Interviewer: The target is endoribonuclease YbeY from Nitrospirota: MKVLIQNRQKPTKLNLQKIKRDSAALLRLLGLKDAELSLLLVDDGRMKELNHKYRGIDRATDVLSFPQIQNKIQDTRFRIQDKKNRASCIVHRASLASLVLGDVVINLQAVKRQAPEHGLSFNEELRWLLVHGVLHLIGYDHERSKYAERKMRSKEKELRGYLGRSKN

The starting minibinder is: MRYVRVRVAGRVYEVPERDVEELERLVGTEEFDRLLSRVARELGIPPEAYMIFETVIRILIKLRRQ

Folding the sequences together gives this model.
Amino acid sequence: MKVLIQNRQKPTKLNLQKIKRDSAALLRLLGLKDAELSLLLVDDGRMKELNHKYRGIDRATDVLSFPQIQNKIQDTRFRIQDKKNRASCIVHRASLASLVLGDVVINLQAVKRQAPEHGLSFNEELRWLLVHGVLHLIGYDHERSKYAERKMRSKEKELRGYLGRSKN
Amino acid sequence: MRYVRVRVAGRVYEVPERDVEELERLVGTEEFDRLLSRVARELGIPPEAYMIFETVIRILIKLRRQ
Repeated sequence: MKVLIQNRQKPTKLNLQKIKRDSAALLRLLGLKDAELSLLLVDDGRMKELNHKYRGIDRATDVLSFPQIQNKIQDTRFRIQDKKNRASCIVHRASLASLVLGDVVINLQAVKRQAPEHGLSFNEELRWLLVHGVLHLIGYDHERSKYAERKMRSKEKELRGYLGRSKN
Repeated sequence: MRYVRVRVAGRVYEVPERDVEELERLVGTEEFDRLLSRVARELGIPPEAYMIFETVIRILIKLRRQ
């Protein structure tokens, strides 16, 4: 797996090794151990710029996700021969040995403000936004229905639970 | 019949393409979760790998919609 972290902010100090470990653990839990994730850490100003450019909204938000799901490996095709020794079909590739998920952009100033509001530590809030952003990259969508919203919240809770048991 | 090969927790499974098509139609609904579980059981995917299977299916759906 490949977790690319770009820290493009100065106001907030953080443990980059912990974020990298949490990101890697999250991808393993999802079965994405060979995938690539880009994580961009920003402040309010940069997030406002991005949110305006890509959403048309002139305010900072806490997390943005930019899905880029692409397959870096060409399709693998298999021939299935019947008893009459004839080629029968092409099996579409579904083993995604290398996958670019996209970008998750996290506003660390929003993490700082929101963590105490949620009764969470900075790292717990950051982990929540990381999980939320990655679930969006892989196709969870909380806006389509109340069921989809509950499903995404449930998956977030499950994954945060596993990551929150983070060990020594 | 056409199949989609998926890798789940180090093993390769063949999912009937018609099941992938139905899962795509149902994504975001409770019926999606029920069908997903039934397909996983029919394929012999162990319960501890169901989260990975769901992830693979959701990614496959996104790729098909491009």

Designer: The structures and binding effects here are computed rather than measured, and may be mistaken.

Interviewer: The first candidate is E30Y+L63F. Binder Glu30, in helix 2, lies against target Tyr147, and Leu63, in helix 3, against target Ile69. How does the pair alter predicted recognition?

Designer: Predicted recognition is about the same, so the baseline stays. Tyr30 still meets target Tyr147, while Phe63 trades Ile69 for Gln70 and Leu99. The rings seem to offer no net gain.

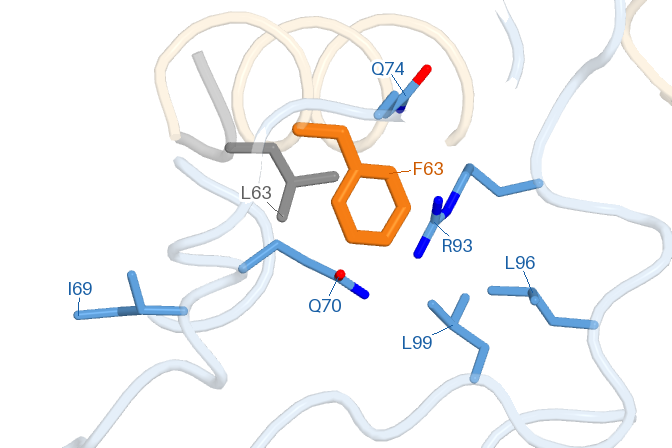
L63F near target Ile69, Gln70 and Leu99, with the old side chain gray, the new one orange and target residues blue. Here and below, any dashes link polar atoms that lie close in one sampled model; the text counts only contacts that most of the models share.

Interviewer: R7H changes a strand 1 arginine with no lasting target contact. Is the predicted effect on affinity positive, negative or null?

Designer: Essentially null, and it is not kept. His7 hydrogen-bonds to target Arg93, but that apparently adds little.

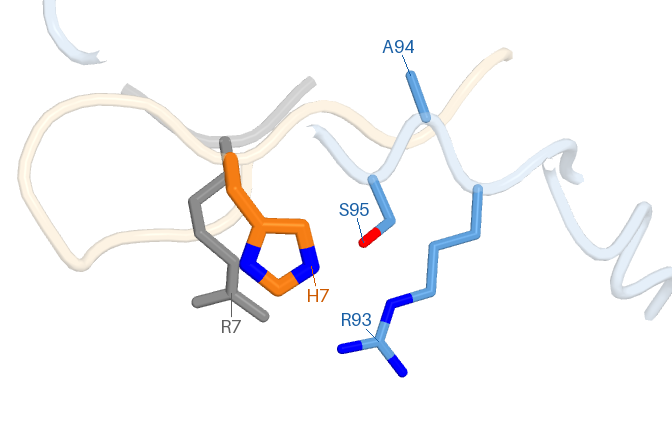
R7H beside target Arg93, Ala94 and Ser95.

Interviewer: Binder Asp33, in helix 2, nestles against target Tyr147 and Lys151, hydrogen-bonding to the tyrosine and forming a salt bridge with the lysine. Could D33E cost some modelled grip?

Designer: Yes, the modelled grip loosens, so Asp33 stays. Glutamate keeps the salt bridge but loses the hydrogen bond. Its extra methylene probably places the carboxylate poorly for serving both partners.

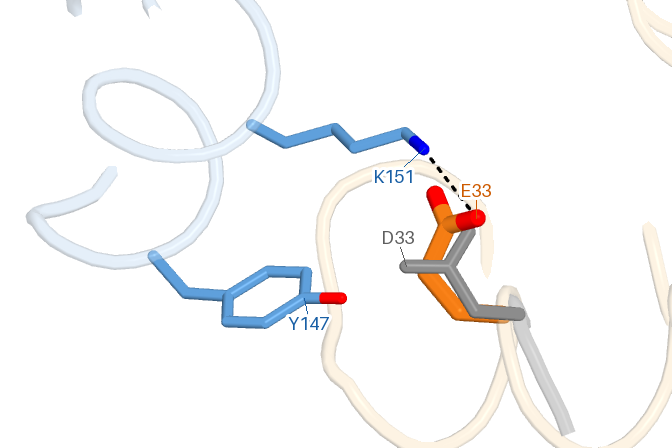
D33E with target Tyr147 and Lys151.

Interviewer: In helix 3, Lys62 rests on target Ile69, Ile138 and Gly139, and Leu63 on Ile69. Can K62L+L63M out-bind the baseline in the predictions?

Designer: Yes, it is predicted to, and it becomes the baseline. Leu62 keeps the same partners, and Met63 adds target Ile73. Leucine plausibly suits this greasy patch better than a charged lysine, though either mutation could be responsible.

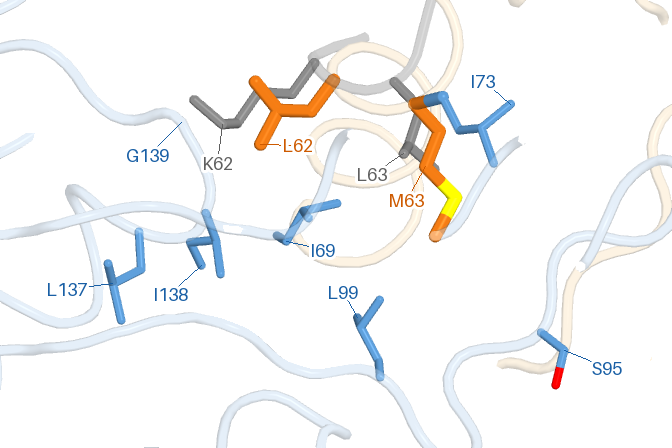
K62L+L63M among target Ile69, Ile73, Ile138 and Gly139.

Interviewer: Binder Tyr3, in strand 1, makes backbone hydrogen bonds with target Ile90 and His92. Met51, in helix 3, sits against target Leu30, Glu158 and Leu159. Would Y3K+M51K be worth keeping for predicted binding?

Designer: No, predicted binding declines sharply. Lys3 loses the backbone bonds and only grazes target Ser88. Lys51 forms a salt bridge with target Glu158 but leaves both leucines. The charge pair may be poor compensation for nonpolar packing, although the strand change could also matter.

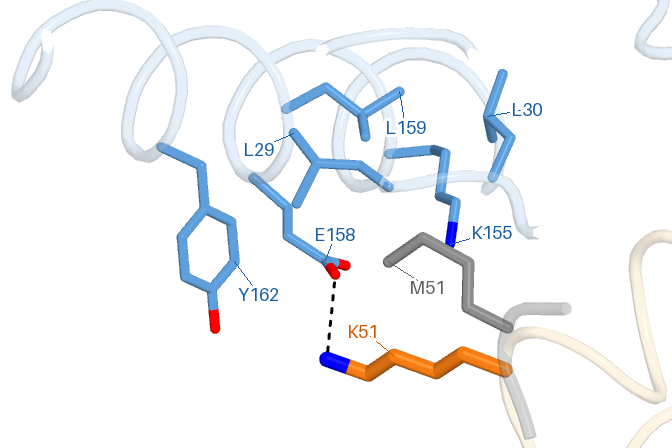
M51K near target Leu30, Glu158 and Leu159.

Interviewer: M51F alone replaces that same methionine between the target's leucines. Does it leave predicted binding intact?

Designer: No, it badly impairs predicted binding and is dropped. Phe51 keeps all of methionine's partners and adds target Lys155, so the contacts don't explain the loss. Perhaps a rigid ring fits poorly where a flexible chain can adapt.

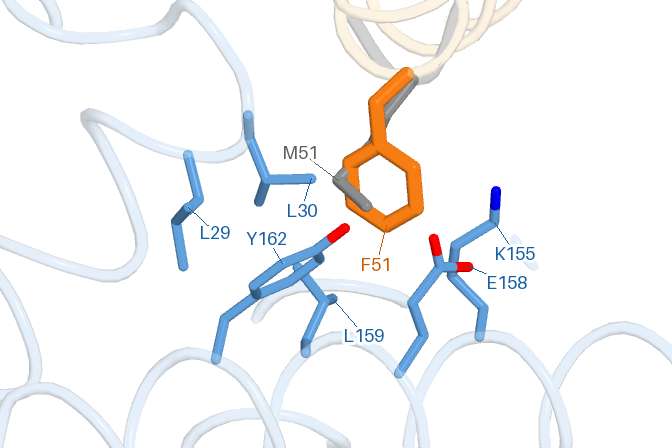
M51F among target Leu30, Lys155, Glu158 and Leu159.

Interviewer: D33F replaces the aspartate bonded to target Tyr147 and Lys151. What happens to modelled recognition?

Designer: Modelled recognition becomes far worse, so Asp33 remains. The ring touches both residues but supplies neither the hydrogen bond nor the salt bridge. The binder shifts, and its Glu54 also loses a salt bridge to Lys151. Aspartate seems to help position this whole region.

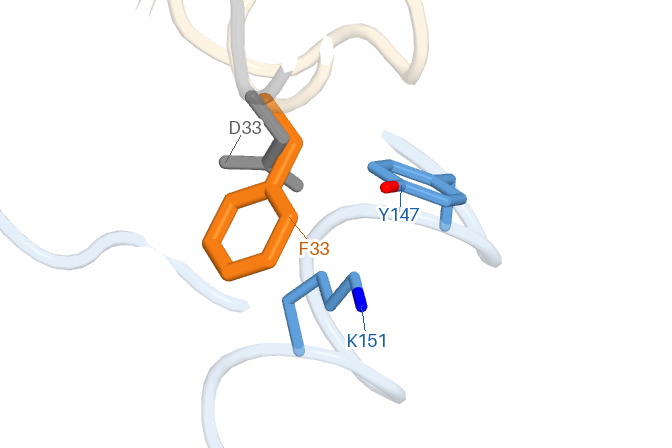
D33F against target Tyr147 and Lys151.

Interviewer: Binder Arg2, in the N-terminal loop, leans on target Ile90. Is R2H positive, negative or null for computed affinity?

Designer: About null, leaving the baseline as it is. His2 only brushes target Ser88 and Ile90, suggesting that arginine's contact contributes little.

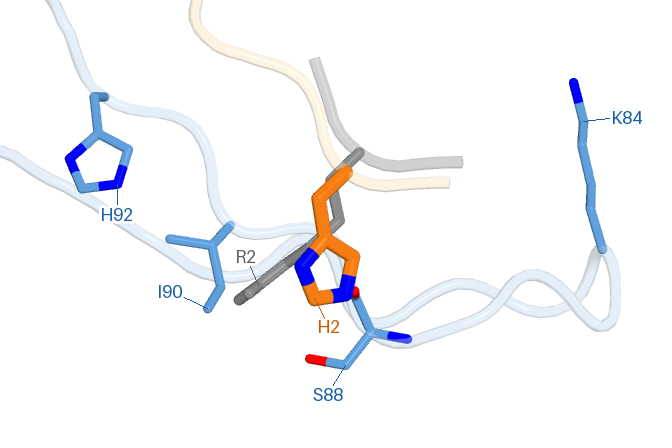
R2H near target Ser88, Ile90 and His92.

Interviewer: Val27, in a binder loop, skims target Arg144, while Ile52, in helix 3, lies on target Gly31. Could V27F+I52Q weaken the predicted grip?

Designer: No, the predicted grip tightens, and this is the new baseline. Phe27 settles on target Gly139, and its backbone hydrogen-bonds to Arg144. Gln52 stays on Gly31. Binder Arg58 gains a hydrogen bond to the Gly139 backbone, while Glu54 loses a salt bridge to target Lys155. Better seating on the Gly139 loop may help, but neither mutation is tested alone.

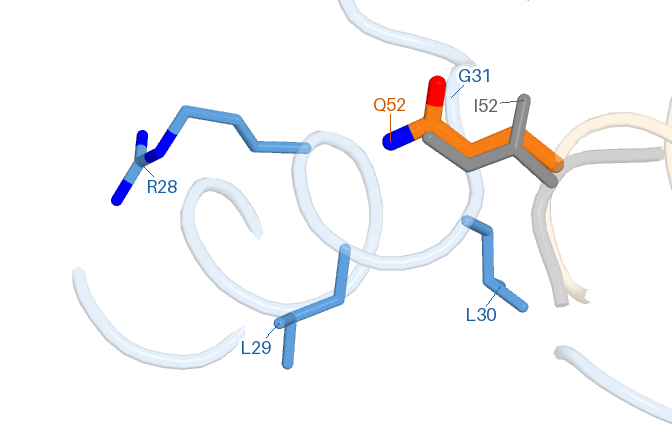
I52Q beside target Leu29, Leu30 and Gly31.

Interviewer: Binder Arg2 now has no steady partner, and loop residue Gly28 hardly reaches target Arg144 and Ala148. Is R2Q+G28Y expected to out-bind the baseline?

Designer: No, its expected binding falls short. Gln2 grazes target Ile90, and Tyr28 lies against Arg144. However, the hydrogen bonds from binder Phe27 to Arg144 and from binder Arg58 to Gly139 disappear. Replacing glycine may disturb the loop, though the pair leaves that uncertain.

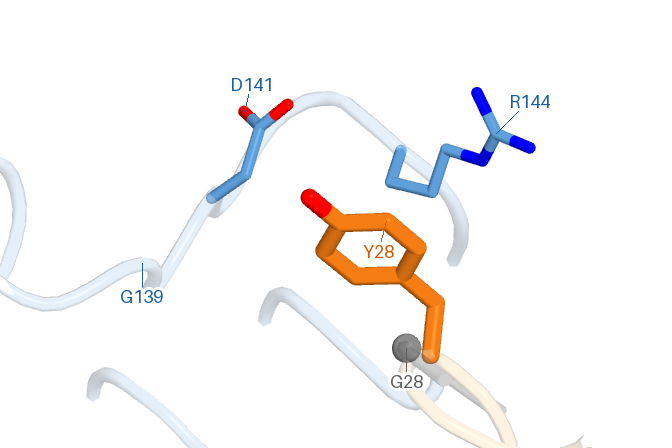
G28Y near target Gly139, Asp141 and Arg144.

Interviewer: Val56, in helix 3, makes no consistent target contact. Would V56A be worth adopting for predicted binding?

Designer: Yes, predicted binding improves, and it joins the baseline. Ala56 has no steady partner either, and binder Phe27 loses its bond to target Arg144, so the contacts offer no explanation. Alanine favors helices more than valine does, which might steady helix 3.

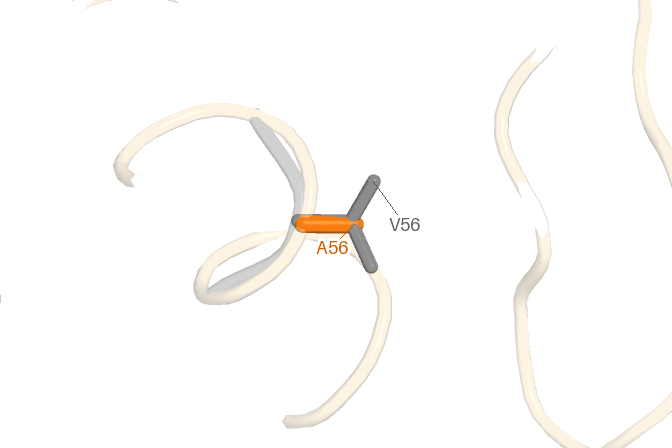
V56A, with no target residue close enough to be drawn.

Interviewer: Binder Phe27 covers target Gly139, and Met51 meets target Leu30, Glu158 and Leu159. Does F27E+M51E preserve modelled binding?

Designer: No, modelled binding suffers heavily, and both are rejected. The binder moves, and Glu27 leaves target Gly139 for Arg144. Glu51 pairs with target Lys155 but abandons the leucines and sits near the like-charged Glu158. Repulsion and lost packing could both contribute.

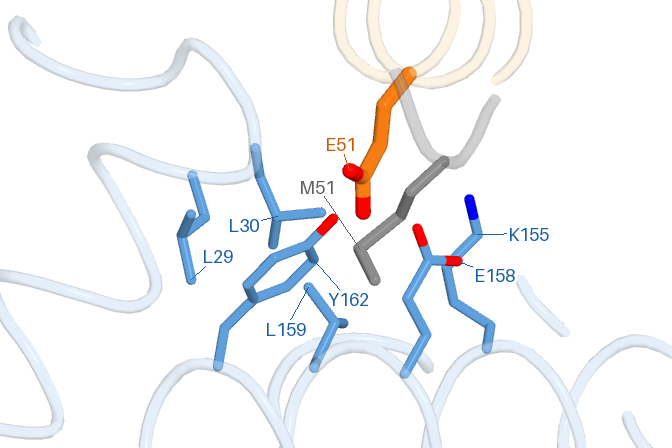
M51E near target Leu30, Lys155, Glu158 and Leu159.

Interviewer: D33E+I59A changes the aspartate holding target Tyr147 and Lys151, and a helix 3 isoleucine seated on target Ile69, Leu99 and Ile138. How does predicted recognition respond?

Designer: Predicted recognition worsens greatly, so the baseline holds. Glu33 again lacks the Tyr147 hydrogen bond, Ala59 scarcely reaches the nonpolar patch, and the binder repositions. D33E alone costs less on an earlier baseline, which suggests that shrinking Ile59 adds to the damage.

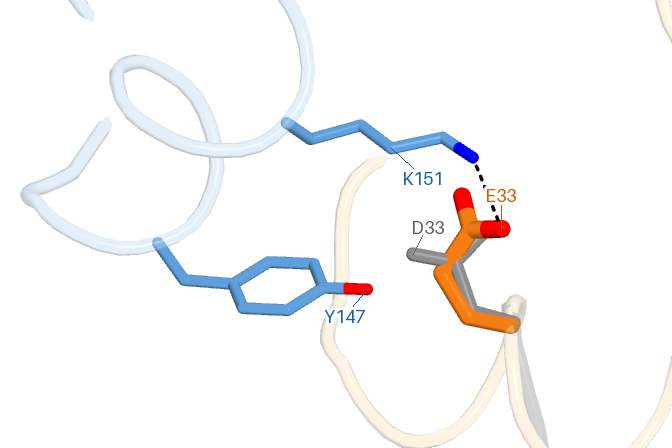
D33E with target Tyr147 and Lys151, the old binder overlaid on the new pose.

Interviewer: Binder Gly28 lightly touches target Arg144 and Ala148. Glu54, in helix 3, hydrogen-bonds to target Tyr140 and forms a salt bridge with Lys151. Is G28I+E54V positive, negative or null for predicted affinity?

Designer: Strongly negative, and it is discarded. Ile28 rests on target Arg144, but binder Phe27 comes off Gly139, and Val54 makes neither of glutamate's bonds. Losing those polar links is a likely cause, possibly alongside a disturbed loop.

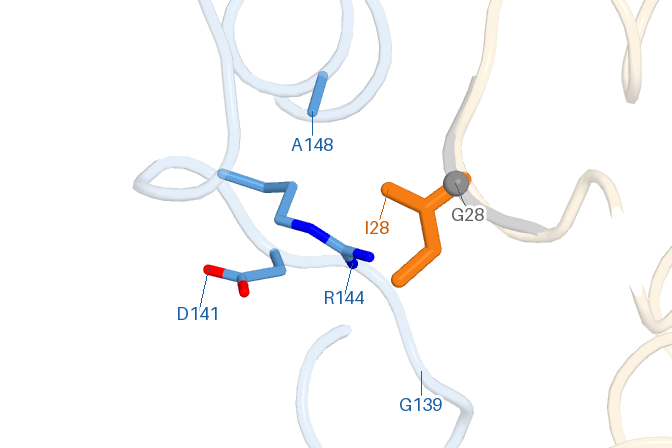
G28I near target Gly139, Arg144 and Ala148, the old binder overlaid on the new pose.

Interviewer: In helix 2, Glu30 leans on target Tyr147, and Asp33 bonds to Tyr147 and Lys151. Could E30M+D33N cost some computed grip?

Designer: Yes, the computed grip loosens a great deal, so neither is kept. Met30 still touches target Tyr147. Asn33 hydrogen-bonds to both Tyr147 and Lys151 but cannot form a salt bridge. That points to the charge mattering, although Met30 may share the blame.

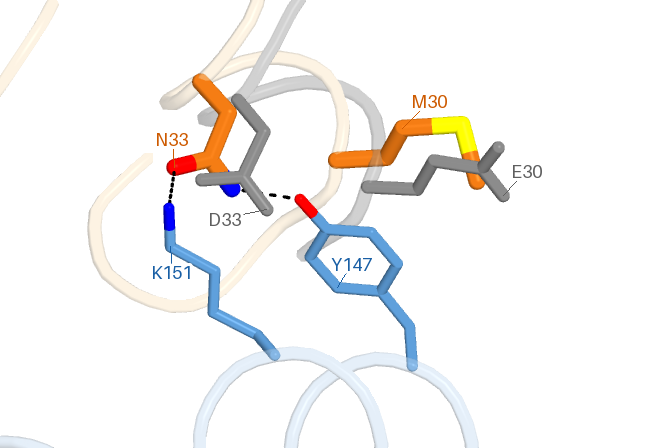
E30M+D33N beside target Tyr147 and Lys151.

Interviewer: Binder Gln52 now hydrogen-bonds to the backbone of target Leu29 and rests on Gly31. Can Q52W out-bind the baseline in the predictions?

Designer: No, it is predicted to fall short. Trp52 keeps those interactions and adds target Leu30, but binder Met51 loses touch with target Glu158. The bulky ring may unsettle its neighbor.

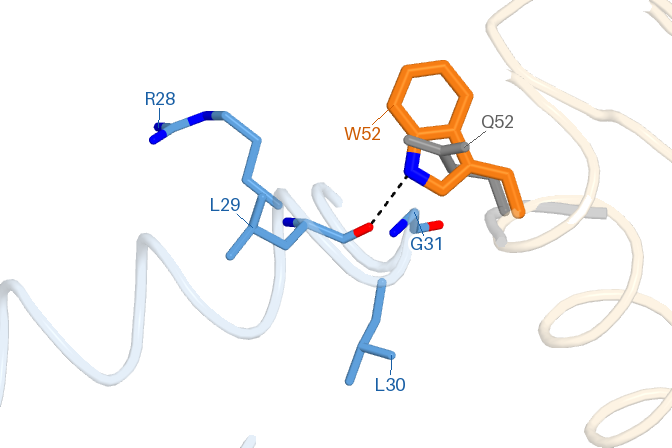
Q52W against target Leu29, Leu30 and Gly31.

Interviewer: Binder Thr29, in the loop, grazes target Tyr147, and Glu54 links target Tyr140 and Lys151. Would T29V+E54I be worth keeping for expected binding?

Designer: No, expected binding drops steeply. Val29 remains marginal, while Ile54 loses both polar links. Binder Phe27 and Ile59 also let go of target Gly139 and Ile138, respectively. Together with the Val54 candidate, this suggests the site needs glutamate's polar end, though neither substitution is isolated.

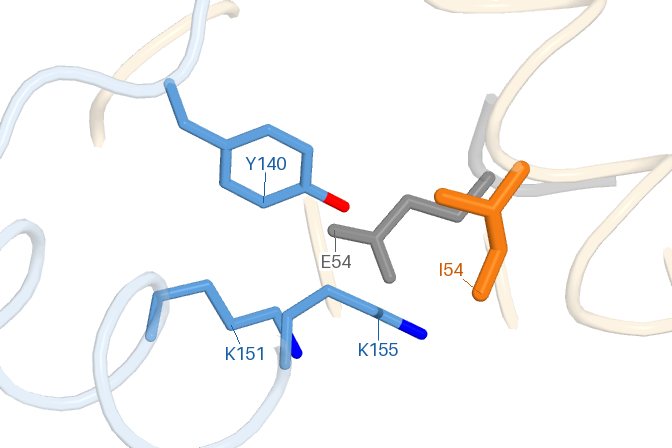
E54I near target Tyr140, Lys151 and Lys155.

Interviewer: In helix 3, Met51 contacts target Leu30, Glu158 and Leu159, and Met63 contacts target Ile69. Does M51F+M63Q leave predicted binding intact?

Designer: No, it severely impairs predicted binding and is not adopted. Phe51 meets target Lys155 and Leu159 but loses Leu30 and Glu158, while Gln63 stays on Ile69. M51F alone is already very costly, so the ring is the likelier cause.

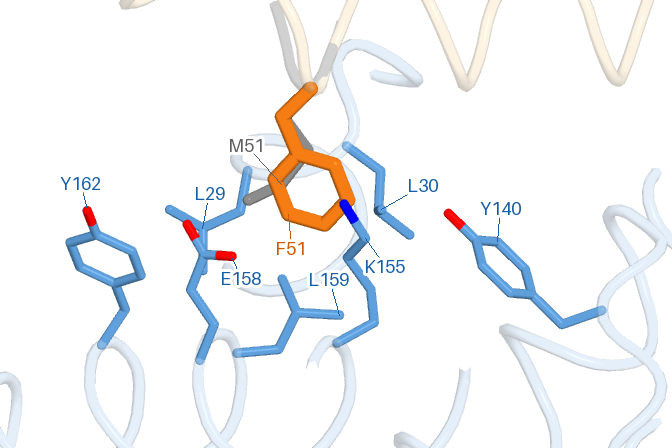
M51F among target Leu30, Lys155, Glu158 and Leu159.

Interviewer: Which design comes out best overall?

Designer: The one carrying V27F+I52Q+V56A+K62L+L63M. It is predicted to bind far better than the start, with a confidently modelled interface: MRYVRVRVAGRVYEVPERDVEELERLFGTEEFDRLLSRVARELGIPPEAYMQFETAIRILILMRRQ

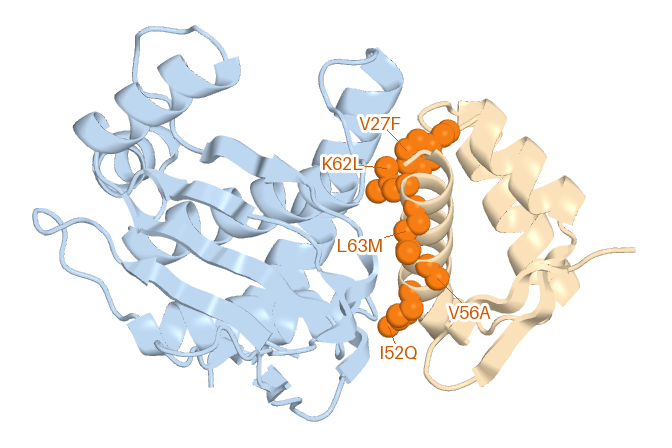
The final complex, with the target pale blue, the binder pale orange and side chains that differ from the start as orange spheres.

Interviewer: What does this target want from a binder?

Designer: The predictions favor a helix with well-fitted nonpolar side chains, supported by precisely placed acids. Flexible Met51 suits target Leu30 and Leu159, with binder Thr55 on target Leu30 and Leu32. Binder Ile59, Leu62 and Met63 cover the patch around target Ile69, Leu99 and Ile138. Short, charged Asp33 joins target Tyr147 to Lys151, and binder Glu54 joins target Tyr140 to Lys151.

Around that core, the predictions favor the combination of Phe27 on target Gly139 and Gln52 near the target's Leu29 backbone, plus a small alanine at binder position 56. The tested changes at binder positions 2 and 7 alone make little difference.

They disfavor a ring or charge at binder position 51, tryptophan at 52, and lengthening or neutralizing Asp33. On evidence from paired mutations, they also disfavor a nonpolar residue at 54, alanine at 59 and bulk at 28. Extra contacts alone do not ensure better predicted binding.